# Tuning a helical minibinder against a bacterial DUF2384 protein

Target, a bacterial DUF2384 domain-containing protein (possibly one domain of it): MVATRKRKSRAEGISLLGGEAPARRINVMLGLTGELRATRGGQTRLADLVERGFPSKSVDVLAEYTGLGRKRLAETASIPTRTLERRVARSERLRPDESDRLARIARIYALAEEVFGLKSVAERWMEEPNRALDGRRPLEELSTEVAAREVEDALGRIRDGAFS

Starting design, a 72-residue minibinder: DDDDDDDDDDDEDDALEELLELLIDLYLEILKMMNDGGSGGSKWFHLLLQIIRYLIRSVQNVLDRRAARRRR

A model of the two together, with the target as the first chain:
């Protein structure tokens, strides 16, 4: 059996998560594929969309993708639940800081899925107490970039070990 | 709203969910052993992870199909 995965793109050398399947997964997780493809003259970077603010649909797309629902997503991002609900109810774009927090969550979940190869395993890992995090759940450590860095480091150690 | 057919399906789904949880536990434990073992490099762990990944995916697909049938 041929173990070659289908090559869908020739993109290379961009970034670890921004140049290939992880970047596309993040865009799908946030419901941003239409906005990123609508730009003429070049690619709209995720960072540009963060500065403009994500459309309100990103809240529900990410909440569904992660299985968290709006309330847990708001808690994970340390955004007041009423604020996210208002954004969706009024179809308001998120603020840049809110968008950055959602992008952080999407990035960590995408990395976990890449490391484990299975969404269900990644979700389980994100919700269970972790010794490398002093017994805290990775999901609870995404409210600041410093704490999220520890989650990324833990995933990186697993990825590096699995490569041998 | 619970009839006899629904009760049997719930029991089977519960058993499948328990199996899924056990397979995920096993997957994660093997990953920990590979990381703790360093470059031990046993291809047996990689093969075992592939088998468990296949089983997890298969059980998840069965649960998803059964859930879709009940929604009809």
């Amino acid at each position: 059996m041929v173990a070659t995965r289908k090559r869908k793109s020739r993109a290379e050398g961009i970034s670890l998560l921004g140049g290939e399947a992880p970047a596309r997964r993040i865009n799908v997780m946030l419901g941003l594929t239409g906005e990123l493809r609508a730009t003429r003259g070049g690619q709209t970077r995720l960072a540009d969309l963060v500065e403009r603010g994500f459309p309100s649909k990103s809240v529900d797309v990410l909440a569904e993708y992660t299985g968290l629902g709006r309330k847990r997503l708001a808690e994970t991002a340390s955004i007041p639940t009423r604020t996210l609900e208002r954004r969706v109810a009024r179809s308001e774009r998120l603020r840049p800081d809110e968008s950055d927090r959602l992008a952080r969550i999407a990035r960590i979940y995408a990395l976990a899925e890449e490391v484990f190869g299975l969404k269900s395993v990644a979700e389980r890992w994100m919700e269970e107490p972790n010794r490398a995090l002093d017994g805290r759940r990775p999901l609870e450590e995404l409210s600041t970039e410093v704490a999220a860095r520890e989650v990324e480091d833990a995933l990186g150690r697993i990825r590096d070990g699995a490569f041998s | 709203d619970d009839d006899d057919d629904d009760d049997d399906d719930d029991d089977e789904d519960d058993a499948l969910e328990e199996l899924l949880e056990l397979l995920i536990d096993l997957y994660l434990e093997i990953l920990k052993m590979m990381n703790d073992g360093g470059s031990g490099g046993s291809k047996w762990f990689h093969l075992l992870l592939q088998i468990i990944r296949y089983l997890i995916r298969s059980v998840q697909n069965v649960l998803d199909r059964r859930a879709a049938r009940r929604r009809r």

The site centered on two stretches of the target, F116 to R131 and R157 to S164. Residues numbered above 100 belong to the target, and the rest to the binder. At the start, the binder's first helix laid I24, Y27, L28, L31 and M34 across a surface that included F116, V121, W125, I158 and A162, while D25 formed a salt bridge with R124. On the second helix, H46 hydrogen-bonded to the backbone of A162, and R53, I56 and R57 gathered around L118.

All structures here were computed, so every effect on binding is a prediction rather than a measurement. Each variant was built on, and compared with, the best design up to that point, called the current lead.

## 1. D25E and M34V

With D25E and M34V together, predicted binding was about unchanged. The longer E25 gave up the salt bridge and only grazed target R124, while V34 traded methionine's packing on A162 for a faint contact with G161. Neither original contact appeared essential, and the starting design stayed.

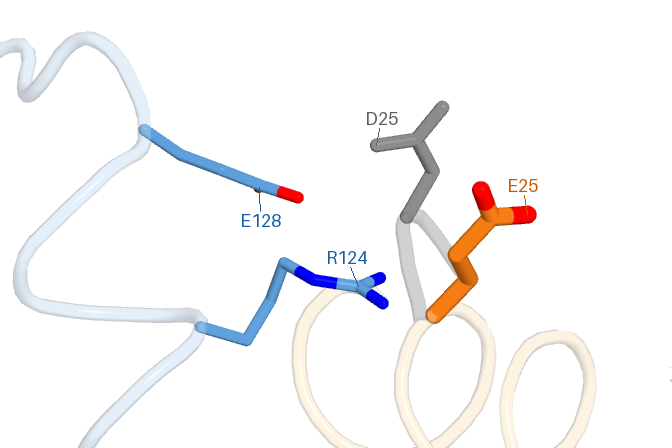
D25E near target R124 and E128, with the old side chain in gray, the new one in orange and target residues in blue. Here and below, any dashes link polar atoms that lie close in one sampled model; a bond that most other predictions lack is treated as absent in the text.

## 2. M34F

M34F also left predicted binding roughly where it was. The ring rested on target G161 instead of A162, and binder L28 lost touch with V121. One nonpolar contact seemed to stand in for another, and the swap was not kept.

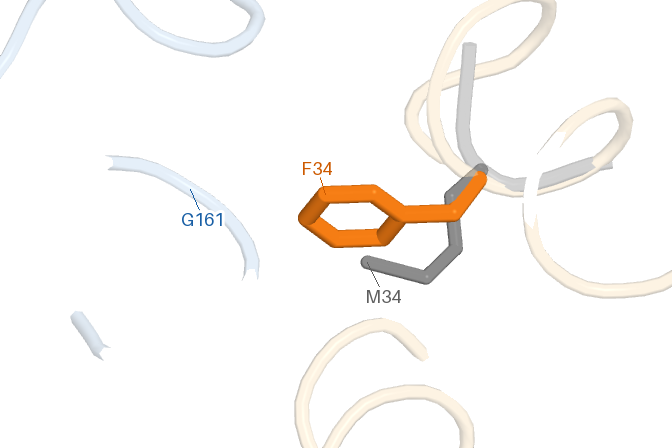
M34F beside target G161, with the old binder laid onto the new pose.

## 3. L28K

The L28K variant was predicted to bind more weakly. Leucine had sat against target F116, V121 and W125, and with lysine the binder could not be placed reliably. A charge among those nonpolar side chains would probably be costly, since it must shed water without finding a close partner.

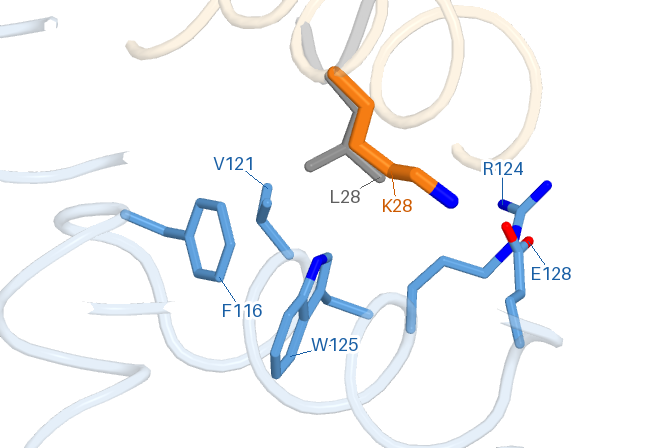
L28K laid onto the earlier pose, with target F116, V121, R124, W125 and E128.

## 4. E21F, I24V and I56K

Combining E21F, I24V and I56K weakened predicted binding and left no dependable model of the complex. E21 had only brushed target R124, but I24 had packed on S120, V121 and R124, and I56 on L118. Shortening one isoleucine or charging the other could each have hurt, though the three swaps could not be separated.

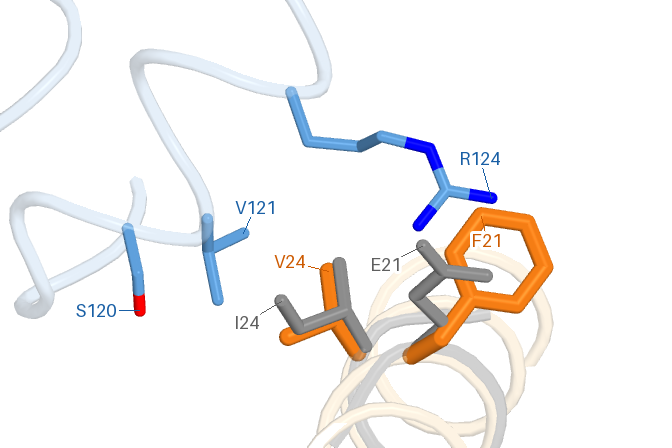
I24V and E21F laid onto the earlier pose, near target S120, V121 and R124.

## 5. I24K

On its own, I24K was predicted to bind more weakly, with the binder's position uncertain. Lysine would replace a compact hydrophobic group on target V121 with a flexible chain, and bring a positive charge near R124. Either could account for the loss.

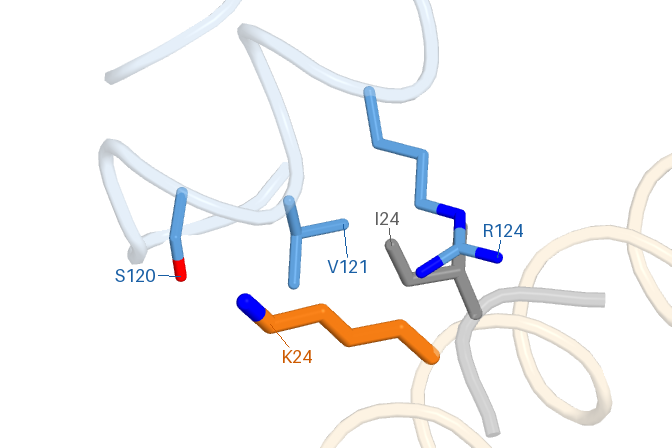
I24K with target S120, V121 and R124.

## 6. Y27F

The Y27F variant was predicted to bind more tightly and became the current lead. Tyrosine had packed on target F116 and V121 and hydrogen-bonded to the F116 backbone. Phenylalanine lost that bond, kept both packing contacts and added F163, although binder L28 slipped off V121. A buried hydroxyl must repay the cost of leaving water, and this spot apparently preferred a plain ring.

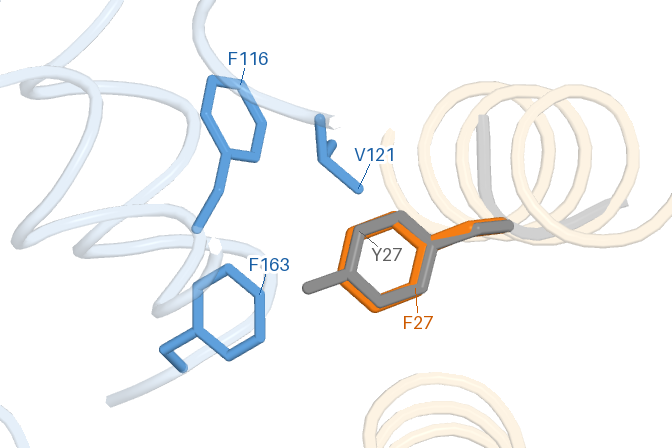
Y27F among target F116, V121 and F163, with the old binder laid onto the new pose.

## 7. I24S

Predicted binding weakened with I24S, and no reliable pose emerged. Serine is small and polar, so it probably could not cover the surface that isoleucine had occupied across target S120, V121 and R124.

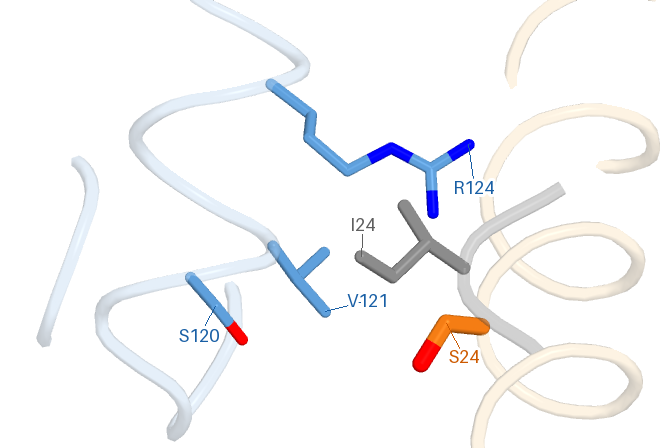
I24S next to target S120, V121 and R124.

## 8. F27Y and L28G

Pairing F27Y with L28G gave a variant predicted to bind far more weakly. In the current lead, F27 lay on target F116, V121 and F163, and L28 on R124 and W125. The variant could not be docked with any certainty. Besides undoing the earlier gain, it removed leucine's side chain and put a flexible glycine within a helix, which likely deepened the loss.

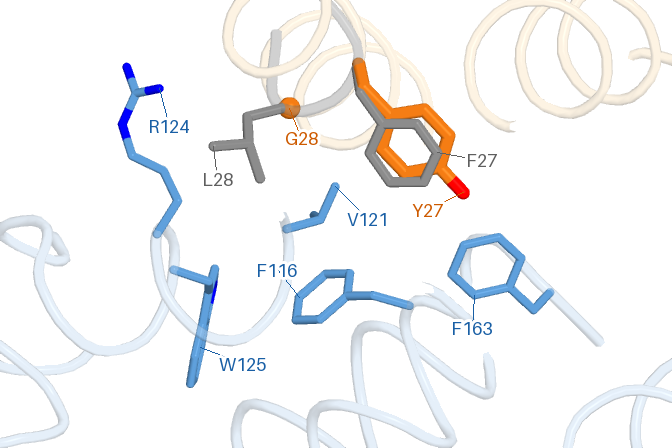
F27Y and L28G laid onto the earlier pose, with target F116, V121, R124, W125 and F163.

## 9. L31F, N35Q and R57M

The variant carrying L31F, N35Q and R57M was predicted to bind more weakly, and its placement was unresolved. L31 had packed on target F116, N35 had just reached I158, and R57 had lain along L118 while hydrogen-bonding to the G117 backbone. A ring might have crowded position 31, and methionine cannot replace arginine's hydrogen bond, but no swap was tested alone.

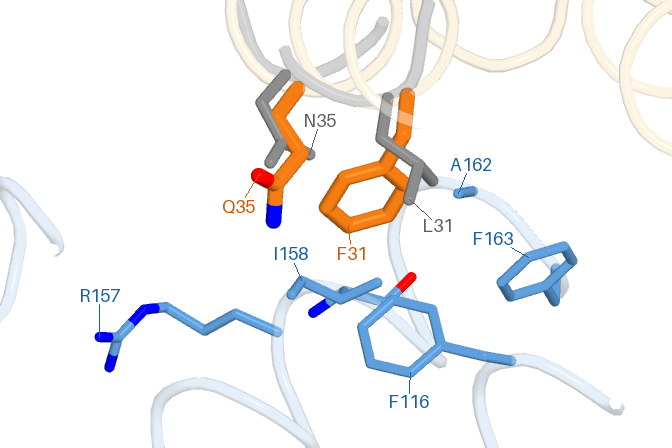
L31F and N35Q laid onto the earlier pose, near target F116, R157, I158, A162 and F163.

## 10. I24W

I24W led to weaker predicted binding, again without a trustworthy pose. Tryptophan offers ample nonpolar surface but may have been too bulky for the space beside target S120, V121 and R124. Together with the lysine and serine results, this suggested that both size and hydrophobicity mattered here.

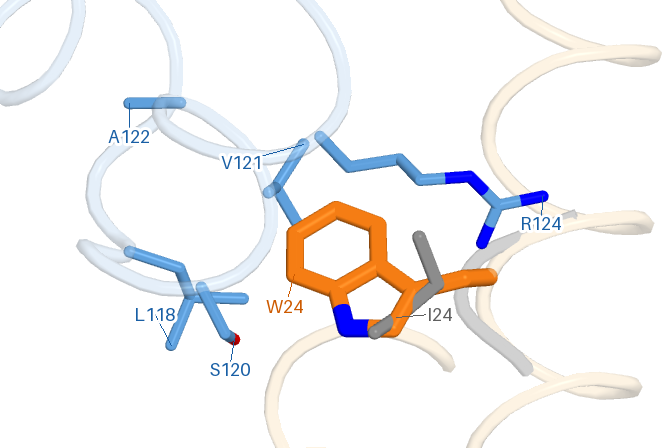
I24W laid onto the earlier pose, with target L118, S120, V121, A122 and R124.

## 11. H46Q

With H46Q, the binder was predicted to bind more tightly, making this the current lead. Histidine had both packed on target A162 and hydrogen-bonded to its backbone, whereas glutamine kept only the packing in this model. Elsewhere, binder L31 gained contact with I158. The flexible amide may have let the helices settle better, but the contacts did not clearly explain the gain.

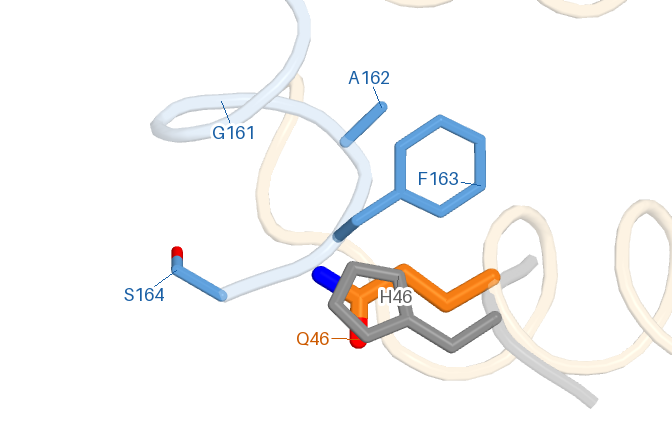
H46Q beside target G161, A162, F163 and S164.

## 12. E18R, S42R and Q60E

Tighter binding was predicted for E18R, S42R and Q60E together, and all three were carried forward. Where S42 had made no lasting contact, R42 reached the backbone of target G161. E60 turned glutamine's marginal contact with S120 into a hydrogen bond. Position 18 stayed clear of the target, and binder L31 lost I158. The two new bonds, at opposite ends of the site, plausibly helped, though their shares were unknown.

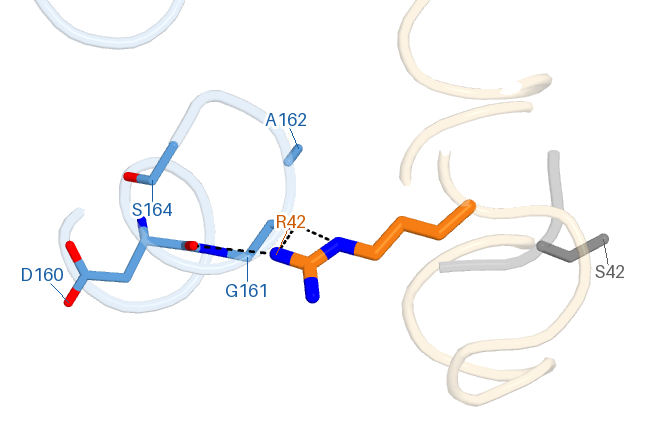
S42R near target D160, G161, A162 and S164.

## 13. E21S and N35M

Adding E21S and N35M produced a variant predicted to bind more tightly, and it took over as the current lead. S21 hydrogen-bonded to target R124, replacing a salt bridge that E21 had by then formed. Unlike the unengaged N35, M35 packed on I158 and G161, and binder L31 returned to I158. Wider nonpolar coverage was a likely explanation, but the serine may have contributed too.

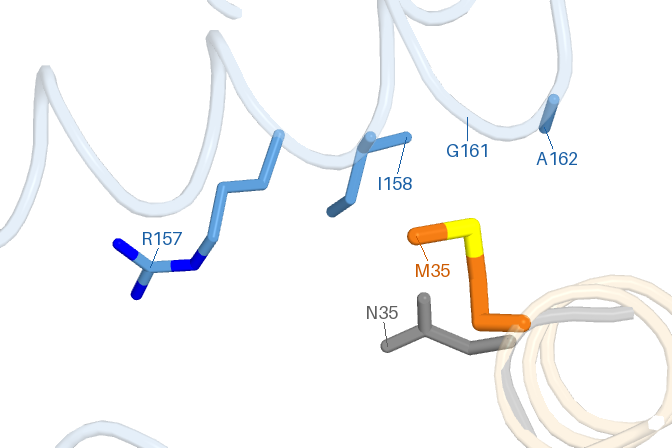
N35M with target R157, I158, G161 and A162, the old binder laid onto the new pose.

## 14. M35Y, E60T and D64E

The combination of M35Y, E60T and D64E was predicted to bind far more weakly. Y35 kept target I158 and hydrogen-bonded to the R157 backbone, but left G161. The shorter T60 lost the bond to S120, and position 64 made no steady contact either way.

Other contacts shifted as well. Binder L28 lost V121, L31 lost F163, F27 gained F116, and Q46 moved a backbone hydrogen bond from A162 to G161. The rigid tyrosine may have disturbed the fit just as an anchor at position 60 was removed, but neither could be blamed individually.

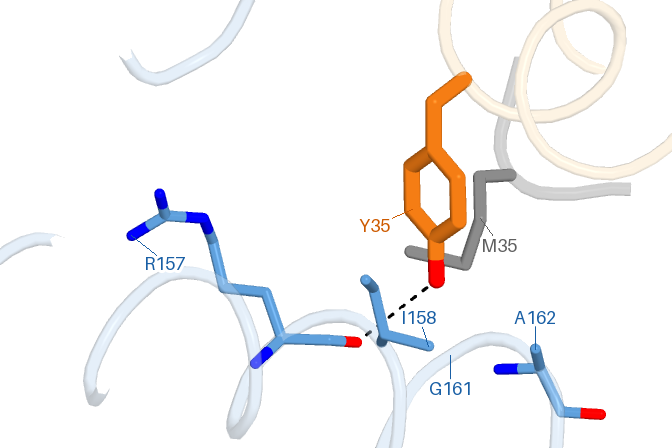
M35Y near target R157, I158, G161 and A162.

## 15. E12L

E12L made no appreciable difference to predicted binding and was not retained. Neither side chain engaged the target from this position, at the end of the binder's acidic opening stretch, so the added hydrophobic surface had no partner.

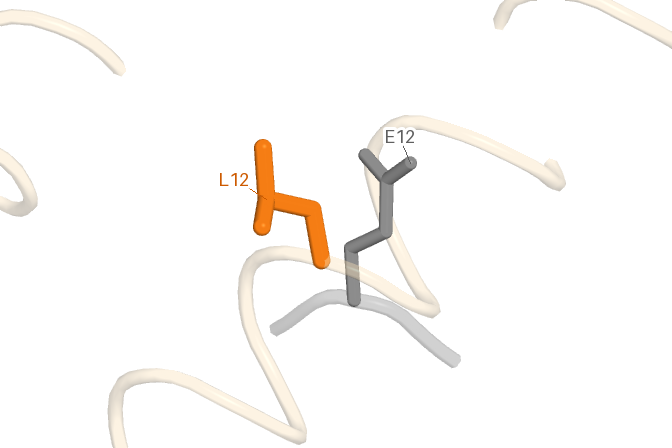
E12L, with no target residue close enough to be drawn.

## 16. K32Q and G41E

A variant with K32Q and G41E was predicted to bind about as tightly as the current lead, which stayed in place. Q32 leaned on target R131, a contact lysine had lacked, while position 41 in the binder's loop remained unengaged. The extra peripheral contact brought no evident benefit.

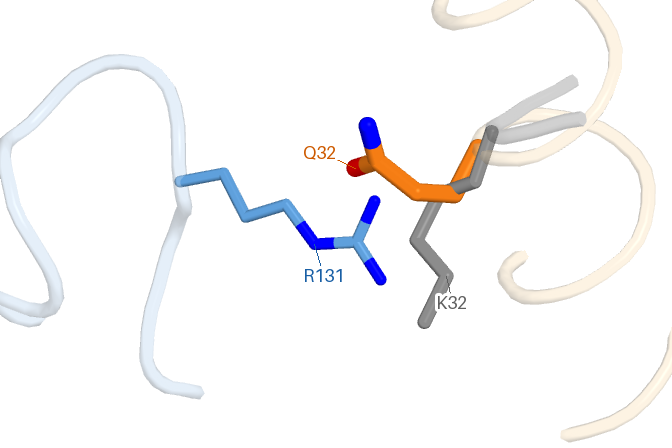
K32Q beside target R131.

## 17. I24E

The swap I24E was predicted to weaken binding. Glutamate hydrogen-bonded to target S120 and still touched V121, but lost isoleucine's packing on R124 and formed no salt bridge with it. Binder S21 also lost its bond to R124, and L31 left F163. Gains elsewhere, including F27 on F116 and R53 on F163, evidently did not compensate. The position seemed to need a snug hydrophobic group more than a polar partner.

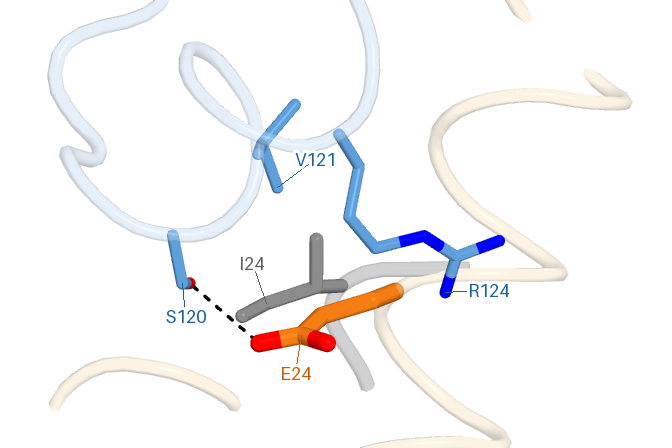
I24E with target S120, V121 and R124.

## 18. M34N

For M34N, the prediction was weaker binding. Asparagine hydrogen-bonded to the backbone of target G161 but gave up methionine's packing on A162, which binder Q46 now packed against. Since phenylalanine had been tolerated here, as had valine alongside D25E, nonpolar character probably mattered more than exact shape.

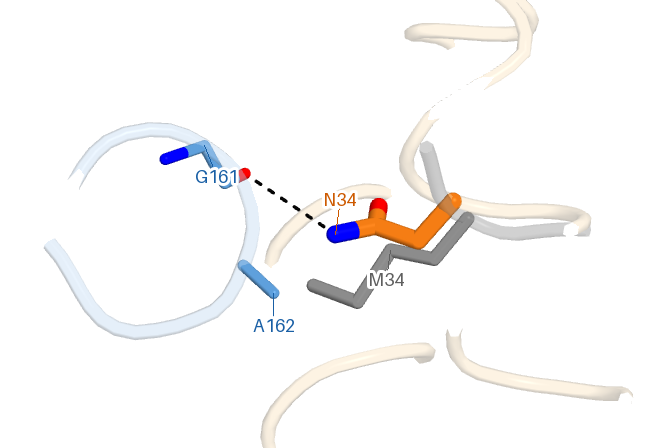
M34N near target G161 and A162.

## The resulting design

Variant 13 was the best overall, carrying E18R, E21S, Y27F, N35M, S42R, H46Q and Q60E. It was predicted to bind far more tightly than the starting design, with a confidently modeled interface.

Final sequence: DDDDDDDDDDDEDDALERLLSLLIDLFLEILKMMMDGGSGGRKWFQLLLQIIRYLIRSVENVLDRRAARRRR

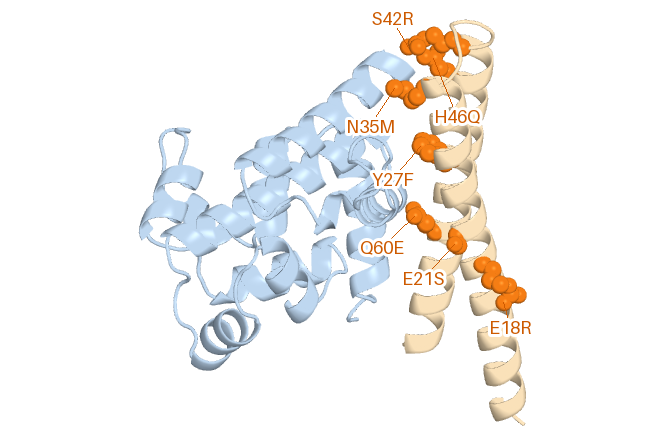
The whole final complex, with the target in pale blue, the binder in pale orange and side chains that differ from the start as orange spheres.

## What this target wants from a binder

The predictions favored a hydrophobic stripe along the binder's first helix. Position 24 did best as isoleucine against target S120, V121 and R124, position 27 as phenylalanine on V121 and F163, and position 28 as leucine on V121, R124 and W125. L31 continued the stripe over F116, I158 and F163. A nonpolar residue at 34 near A162 and methionine at 35 on I158 and G161 completed it, although 31 and 35 were only changed in combinations.

Around this core, the favored design placed polar side chains that could reach specific partners. Binder S21 and D25 met target R124, D36 paired with R131, and E60 bonded to S120. R42 reached the backbone of G161 and S164, and Q46 that of A162. R53 and R57 bonded to the F116 and G117 backbone while joining I56 around L118. Of these, only glutamine at 46 was shown to improve predicted binding on its own.

The models argued against charge at 24 or 28, a tiny or very bulky residue at 24, tyrosine at 27 and asparagine at 34. Glycine at 28 and tyrosine at 35 were also suspect, though both came with other swaps. At positions 24, 27 and 34, nonpolar packing was predicted to serve better than an added hydrogen bond.